Designing a nanobody against ribosomal protein uL29

The target was uL29, a protein of the large subunit of the bacterial ribosome.

Target sequence: MSKQEISRLRELSQQELLDERQEAKQELFNLKFQWMATRQLSNTARLRLLRQKVARINTLLRERELEGEEVNA

Starting nanobody: QVQLVESGGGLVQAGGSLRLSCAASGRTSDIIMYGWFRQAPGKERDIVAAIDVSDGSTYYADSVKGRFTISRDNAKNTVYLQMNSLKPEDTAVYYCNAQIQPRGSDELFSSWGQGTQVTVSS

Folding the sequences together gives this model.
């Protein structure tokens, strides 16, 4: 995942991160399913990049949860 | 290495129910999706249902929607296929399949069970 994409994700709102995560999960599912059903996948690197993107978004969401806990305490 | 063992097949009357199980063993942490396939005599093996390990998203073939449910028990590394309202056309050998991606790899592999026979009499 590029530094530019990581920086872009950090600038997204909470809802935008949730939306991006859902879109990434849907594409990830579609790629996994395509391979399972047909044994063909033209872009195997895309599957890895999407797994990385979901993991990054989960980390950002957790960081924001921890920041919110500190502010509210 | 991933091994899959199916169970729960048998003979059932039309309209009945069966629950298939697929127990996974070995390097199960590398599994990213499970599927159930079936093969009737003289036909190719067709996908019936699939479940994504990461978030539980599912797929069903049109012919089984509303009648079959795929589910998974993470603690037991077991995948289930609940089959309700069975029809004679559901008669087939049912196979469990695991889609495997080793960590740090773009390669994808499959592991298959030996199959379990389901026979639906009219």
């Amino acid at each position: 995942m590029s530094k530019q994409e990581i920086s872009r994700l950090r600038e997204l709102s909470q809802q935008e991160l949730l939306d991006e995560r859902q879109e990434a999960k849907q594409e990830l599912f579609n790629l996994k399913f395509q391979w399972m059903a047909t044994r063909q996948l033209s872009n195997t690197a895309r599957l890895r990049l999407l797994r990385q993107k979901v993991a990054r978004i989960n980390t950002l969401l957790r960081e924001r949860e921890l920041e919110g806990e500190e502010v509210n305490a | 290495q991933v091994q899959l063992v199916e169970s729960g097949g048998g003979l059932v009357q039309a309209g009945g129910s069966l629950r298939l199980s697929c127990a996974a063993s070995g390097r199960t942490s590398d599994i990213i999706m499970y599927g159930w396939f079936r093969q009737a005599p003289g036909k190719e093996r067709d996908i019936v249902a699939a479940i994504d390990v990461s978030d539980g998203s599912t797929y069903y073939a049109d012919s089984v929607k509303g009648r079959f449910t795929i589910s998974r028990d993470n603690a037991k590394n077991t995948v289930y296929l609940q089959m309700n309202s069975l029809k004679p056309e559901d008669t087939a050998v049912y196979y469990c399949n695991a889609q495997i991606q080793p960590r740090g790899s773009d390669e994808l592999f499959s592991s298959w069970g030996q199959g379990t026979q389901v026979t639906v009499s009219s």

The site was mostly helical. It combined hydrophobic target residues (L28, F29, F33, W35, M36, L41, L47, V54) with positively charged ones (K25, K32, R48, R51). Numbering runs sequentially along each chain, without an antibody scheme.

All structures and outcomes here were computed by a structural model and, although plausible, remain untested. Each round mutated the best nanobody so far, called the reference, and was compared with it.

Round 1 made Y59D in CDR2, and the variant was predicted to bind far more loosely. The tyrosine had packed against target F33, whereas the aspartate variant could not be placed reliably. A small, charged side chain was probably a poor substitute for a ring beside this phenylalanine.

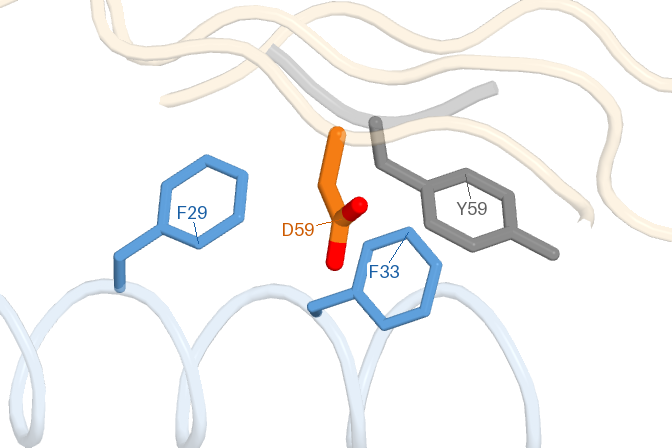
Y59D near target F29 and F33, with the old side chain in gray, the new one in orange and target residues in blue. Each close-up shows one of several predicted models, with close polar atoms joined by dashes; the description keeps to bonds found in a majority of the models.

Round 2 paired S54I in CDR2 with Q99R in CDR3, and the modelled interface weakened. Binder S54 had only grazed target K32, while Q99 had hydrogen-bonded to that lysine's backbone and packed against it and target W35. The variant's placement was uncertain. Arginine may have been too long or too positive there, but the two mutations could not be separated.

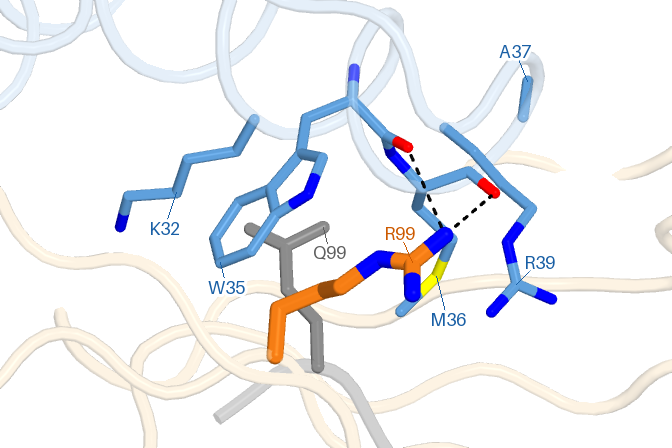
Q99R near target K32, W35 and M36.

Round 3 introduced D52K in CDR2, giving what was probably a much worse binder. The aspartate had packed against target F29 and K32 and formed a salt bridge with the latter. No dependable complex emerged with lysine, presumably because an attraction had become a repulsion.

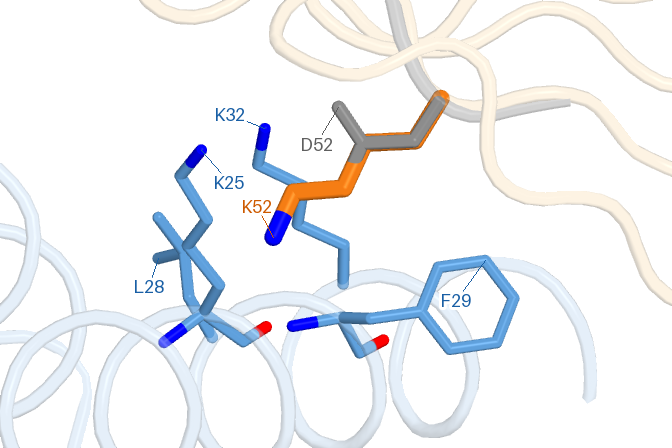
D52K overlaid on the reference pose, near target F29 and K32.

Round 4 combined Y34R in CDR1 with F109L in CDR3, and predicted binding was looser. Binder Y34 had merely brushed target M36, and F109 target W35, yet the variant had no well-defined position. Such light contacts did not explain the loss.

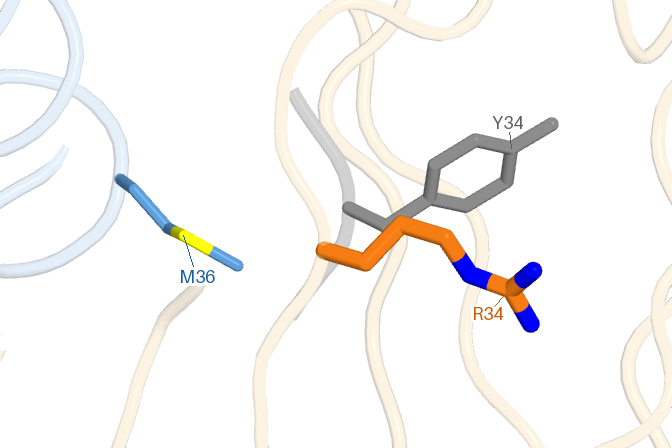
Y34R near target M36.

Round 5 made S54M and S57T in CDR2, which together strengthened the modelled interface. Where S54 had grazed target K32, the methionine reached target K25, L28 and V54. Threonine kept the serine's packing against target F29. The long, flexible methionine appeared to suit a hydrophobic patch beyond the reach of serine, although this round alone could not divide the credit. The variant became the reference.

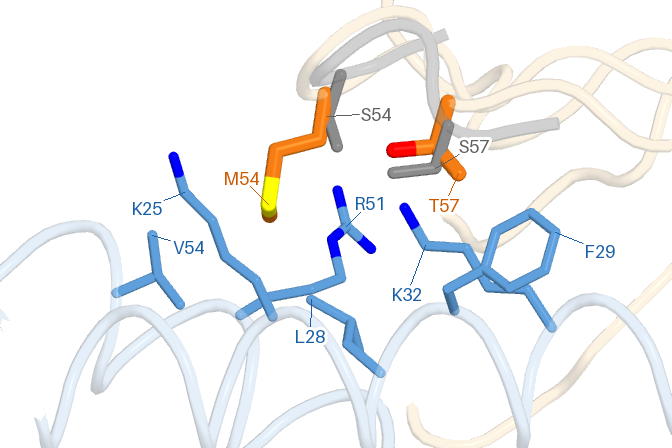
S54M and S57T near target K25, L28, F29 and V54.

Round 6 paired D55E in CDR2 with G104A in CDR3, and the result was probably a worse binder. The longer glutamate turned a faint contact with target K25 into packing and a salt bridge, while position 104 remained at the fringe of target R48. Elsewhere, binder I32 lost its packing against target L47. An exposed salt bridge often contributes little, and this one may not have offset the lost hydrophobic contact.

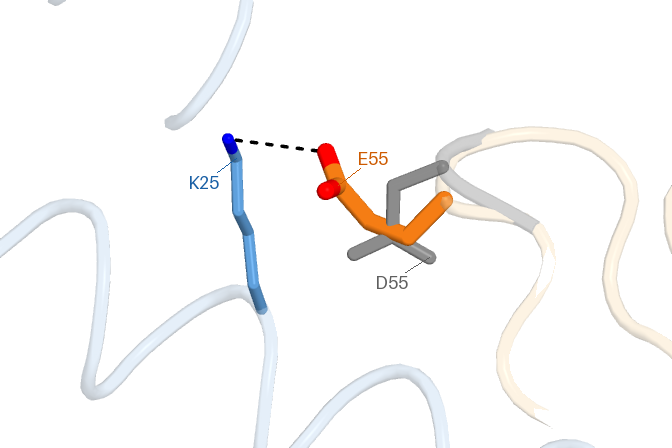
D55E near target K25.

Round 7 introduced I32K in CDR1 and A50K in CDR2, and binding was predicted to be far looser. Binder I32 had packed against target K32, L47 and R51, with a backbone hydrogen bond to the first, and A50 had lain at the edge of target M36. The model could not settle on a complex. Either lysine might have been responsible, one by approaching positive charges and the other by crowding a hydrophobic surface.

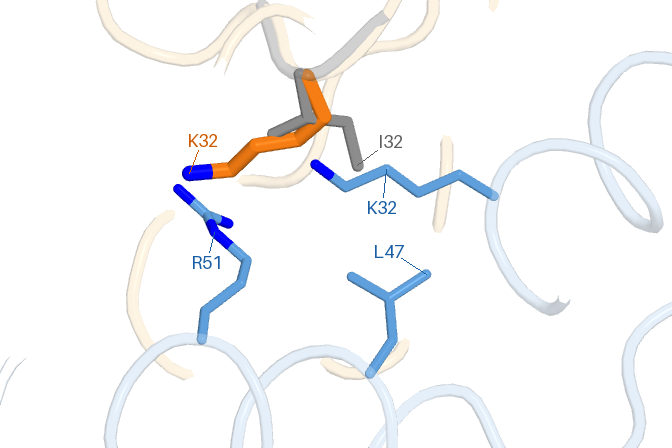
I32K overlaid on the reference pose, near target K32, L47 and R51.

Round 8 made L108Y in CDR3, which greatly weakened the modelled interface. The leucine had nestled among target W35, T44 and L47, and with tyrosine the docking became unreliable. The space probably could not accommodate a larger, rigid ring bearing a hydroxyl group.

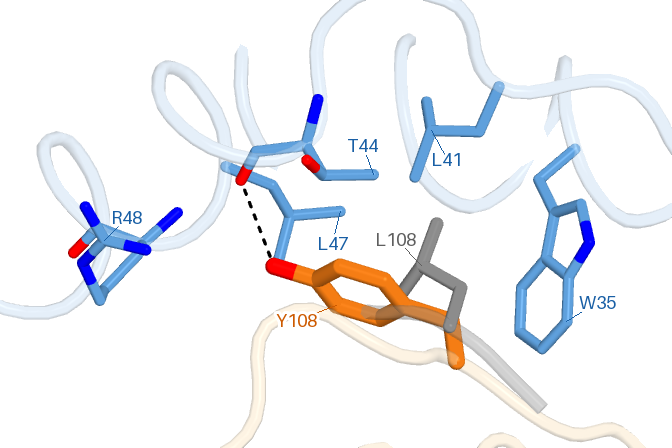
L108Y near target W35, T44 and L47.

Round 9 combined I32R with D55V, giving what was probably a much poorer binder, with no trustworthy placement. Arginine replaced the isoleucine that had packed against target K32, L47 and R51, and valine removed a negative charge near target K25. Both changes made the binder more positive opposite a positive surface, so either could have contributed.

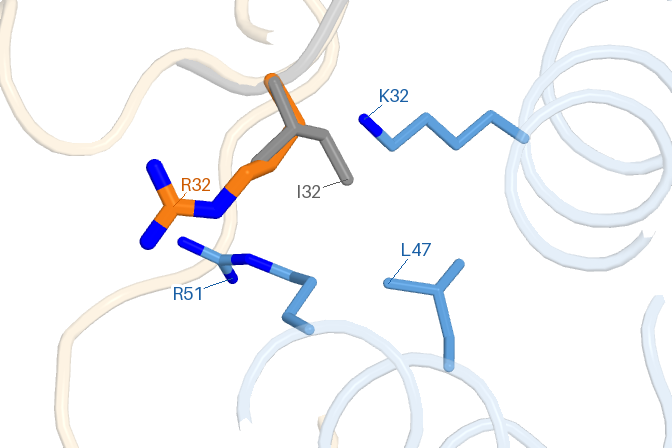
I32R overlaid on the reference pose, near target K32, L47 and R51.

Round 10 paired Y59S with L108Y, and the variant was predicted to bind far more loosely. It gave up the ring against target F33 and the leucine among target W35, T44 and L47, and its position could not be resolved. Since L108Y had been very damaging alone, the round revealed little about serine at position 59.

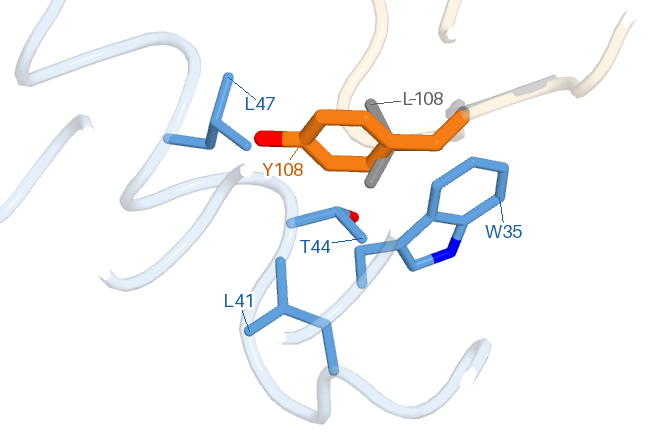
L108Y overlaid on the reference pose, near target W35, T44 and L47.

Round 11 made N97Q and D106N in CDR3, leaving the modelled interface about as strong as before. Glutamine packed against target M36, which asparagine had only brushed. Position 106 kept its backbone hydrogen bond to target T44 and its packing against A45, while its salt bridge to target R48 became a hydrogen bond. Either the charge was dispensable or a gain and a loss cancelled. The reference was retained.

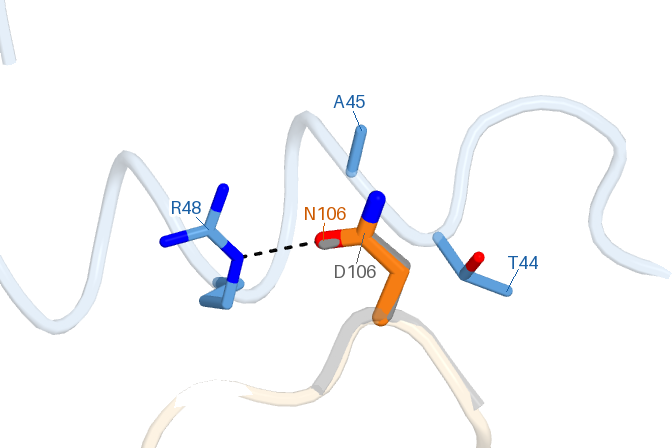
D106N near target T44, A45 and R48.

Round 12 introduced Q99A, which probably gave a better binder. The glutamine's hydrogen bond to the target K32 backbone disappeared, along with its packing, and alanine made only light contact with target W35 and M36. However, binder A50 now packed against target F33, and binder L108 reached target L41. Removing bulk seemed to let the surfaces settle closer, a reading consistent with the poorer showing of the Q99R-containing variant. Q99A was carried into the new reference.

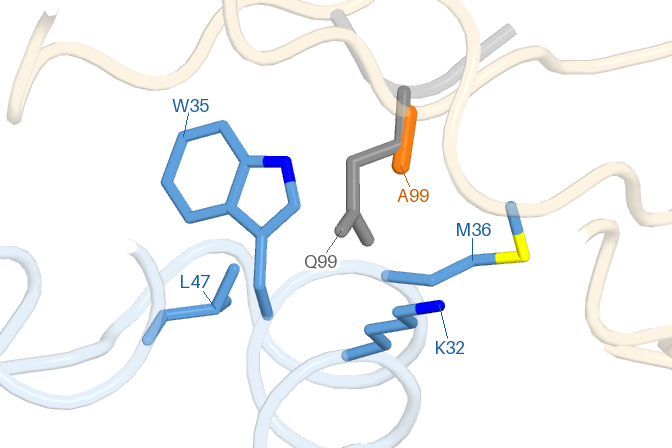
Q99A near target K32, W35 and M36.

Round 13 combined I32R with L108I, and predicted binding was far looser. Binder I32 had packed against target K32, L47 and R51, and L108 against target W35, L41, T44 and L47. The variant found no convincing fit. Arginine again faced positive charges, but the different branching of isoleucine could also have mattered.

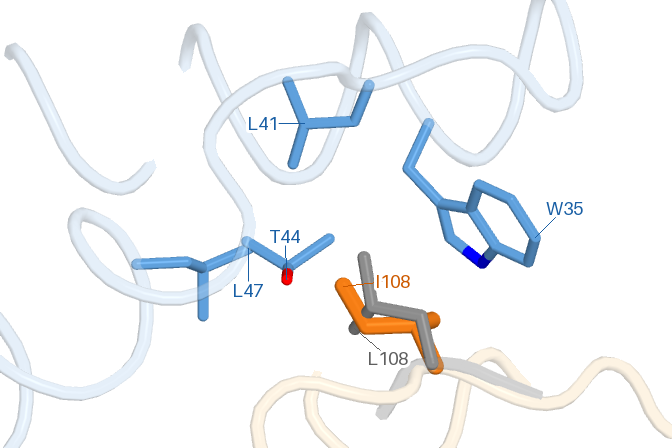
L108I overlaid on the reference pose, near target W35, L41, T44 and L47.

Round 14 made Y59W, which left the modelled interface intact. Tryptophan packed against target F33 as tyrosine had. Set beside Y59D, this suggested that an aromatic face mattered, while a larger one added nothing. Tyrosine stayed.

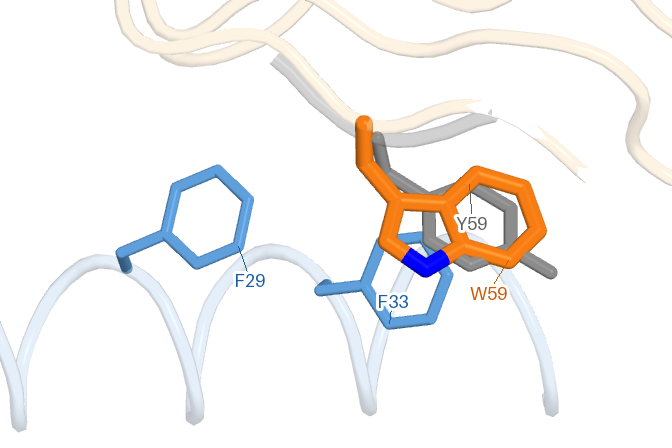
Y59W near target F29 and F33.

Round 15 restored the original serine with T57S, probably a neutral change. Both residues packed against target F29, so the threonine's methyl group appeared unnecessary. This pointed to S54M as the main source of the gain in round 5. The reference kept its threonine.

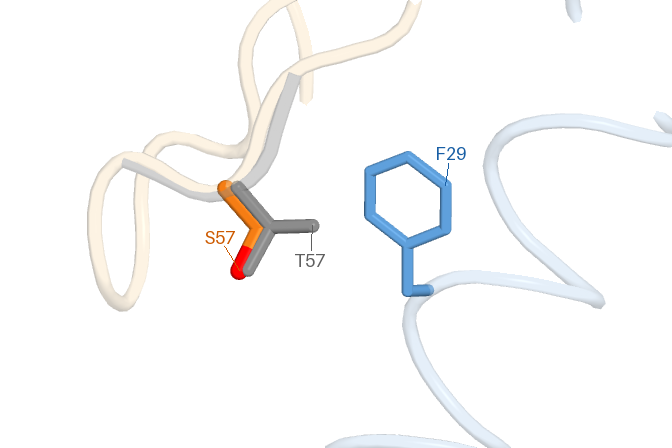
T57S near target F29.

Round 16 introduced F109W, and the variant was predicted to bind about as tightly as the reference. Either ring only skimmed target W35, so the added size bought no new packing, and the mutation was not adopted.

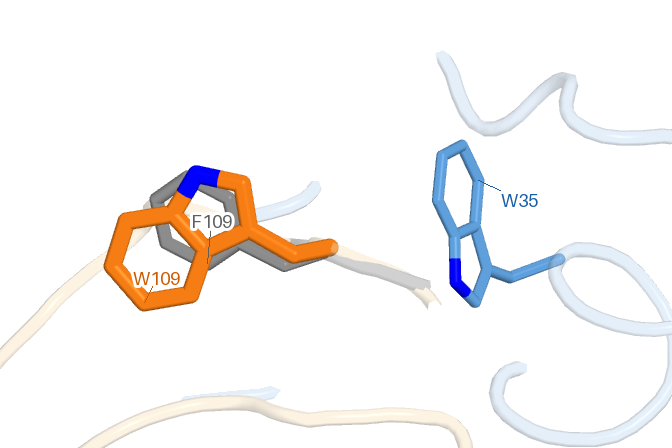
F109W near target W35.

The best design overall was the reference from round 12, carrying S54M, S57T and Q99A. Its interface was modelled with confidence, and it was predicted to bind far better than the starting nanobody.

Final sequence: QVQLVESGGGLVQAGGSLRLSCAASGRTSDIIMYGWFRQAPGKERDIVAAIDVMDGTTYYADSVKGRFTISRDNAKNTVYLQMNSLKPEDTAVYYCNAAIQPRGSDELFSSWGQGTQVTVSS

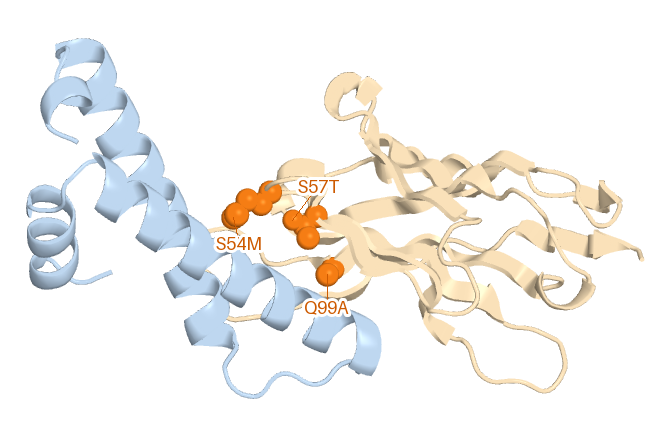
The final complex, with the target in pale blue, the binder in pale orange and the side chains that differ from the start as orange spheres.

Against this target, the predictions favored close hydrophobic packing supported by an acidic anchor. On the binder, they favored aspartate at 52 to pair with target K32, an aromatic ring at 59 against target F33, and leucine at 108 among target W35, L41, T44 and L47. Methionine at 54 reached target L28 and V54, and a small residue at 99 appeared to allow a closer fit. Serine and threonine served equally at 57. Binder I32, M33, F37, I47, A50, Q101 and D106 completed the interface, although none was mutated alone.

The predictions argued against aspartate at 59, tyrosine at 108 and added positive charge near the target's lysines and arginines. Every variant that gained a lysine or arginine fared worse, though only D52K isolated the effect. A new salt bridge or a larger ring at the rim did not ensure a predicted gain, and giving up a hydrogen bond was acceptable when packing improved elsewhere.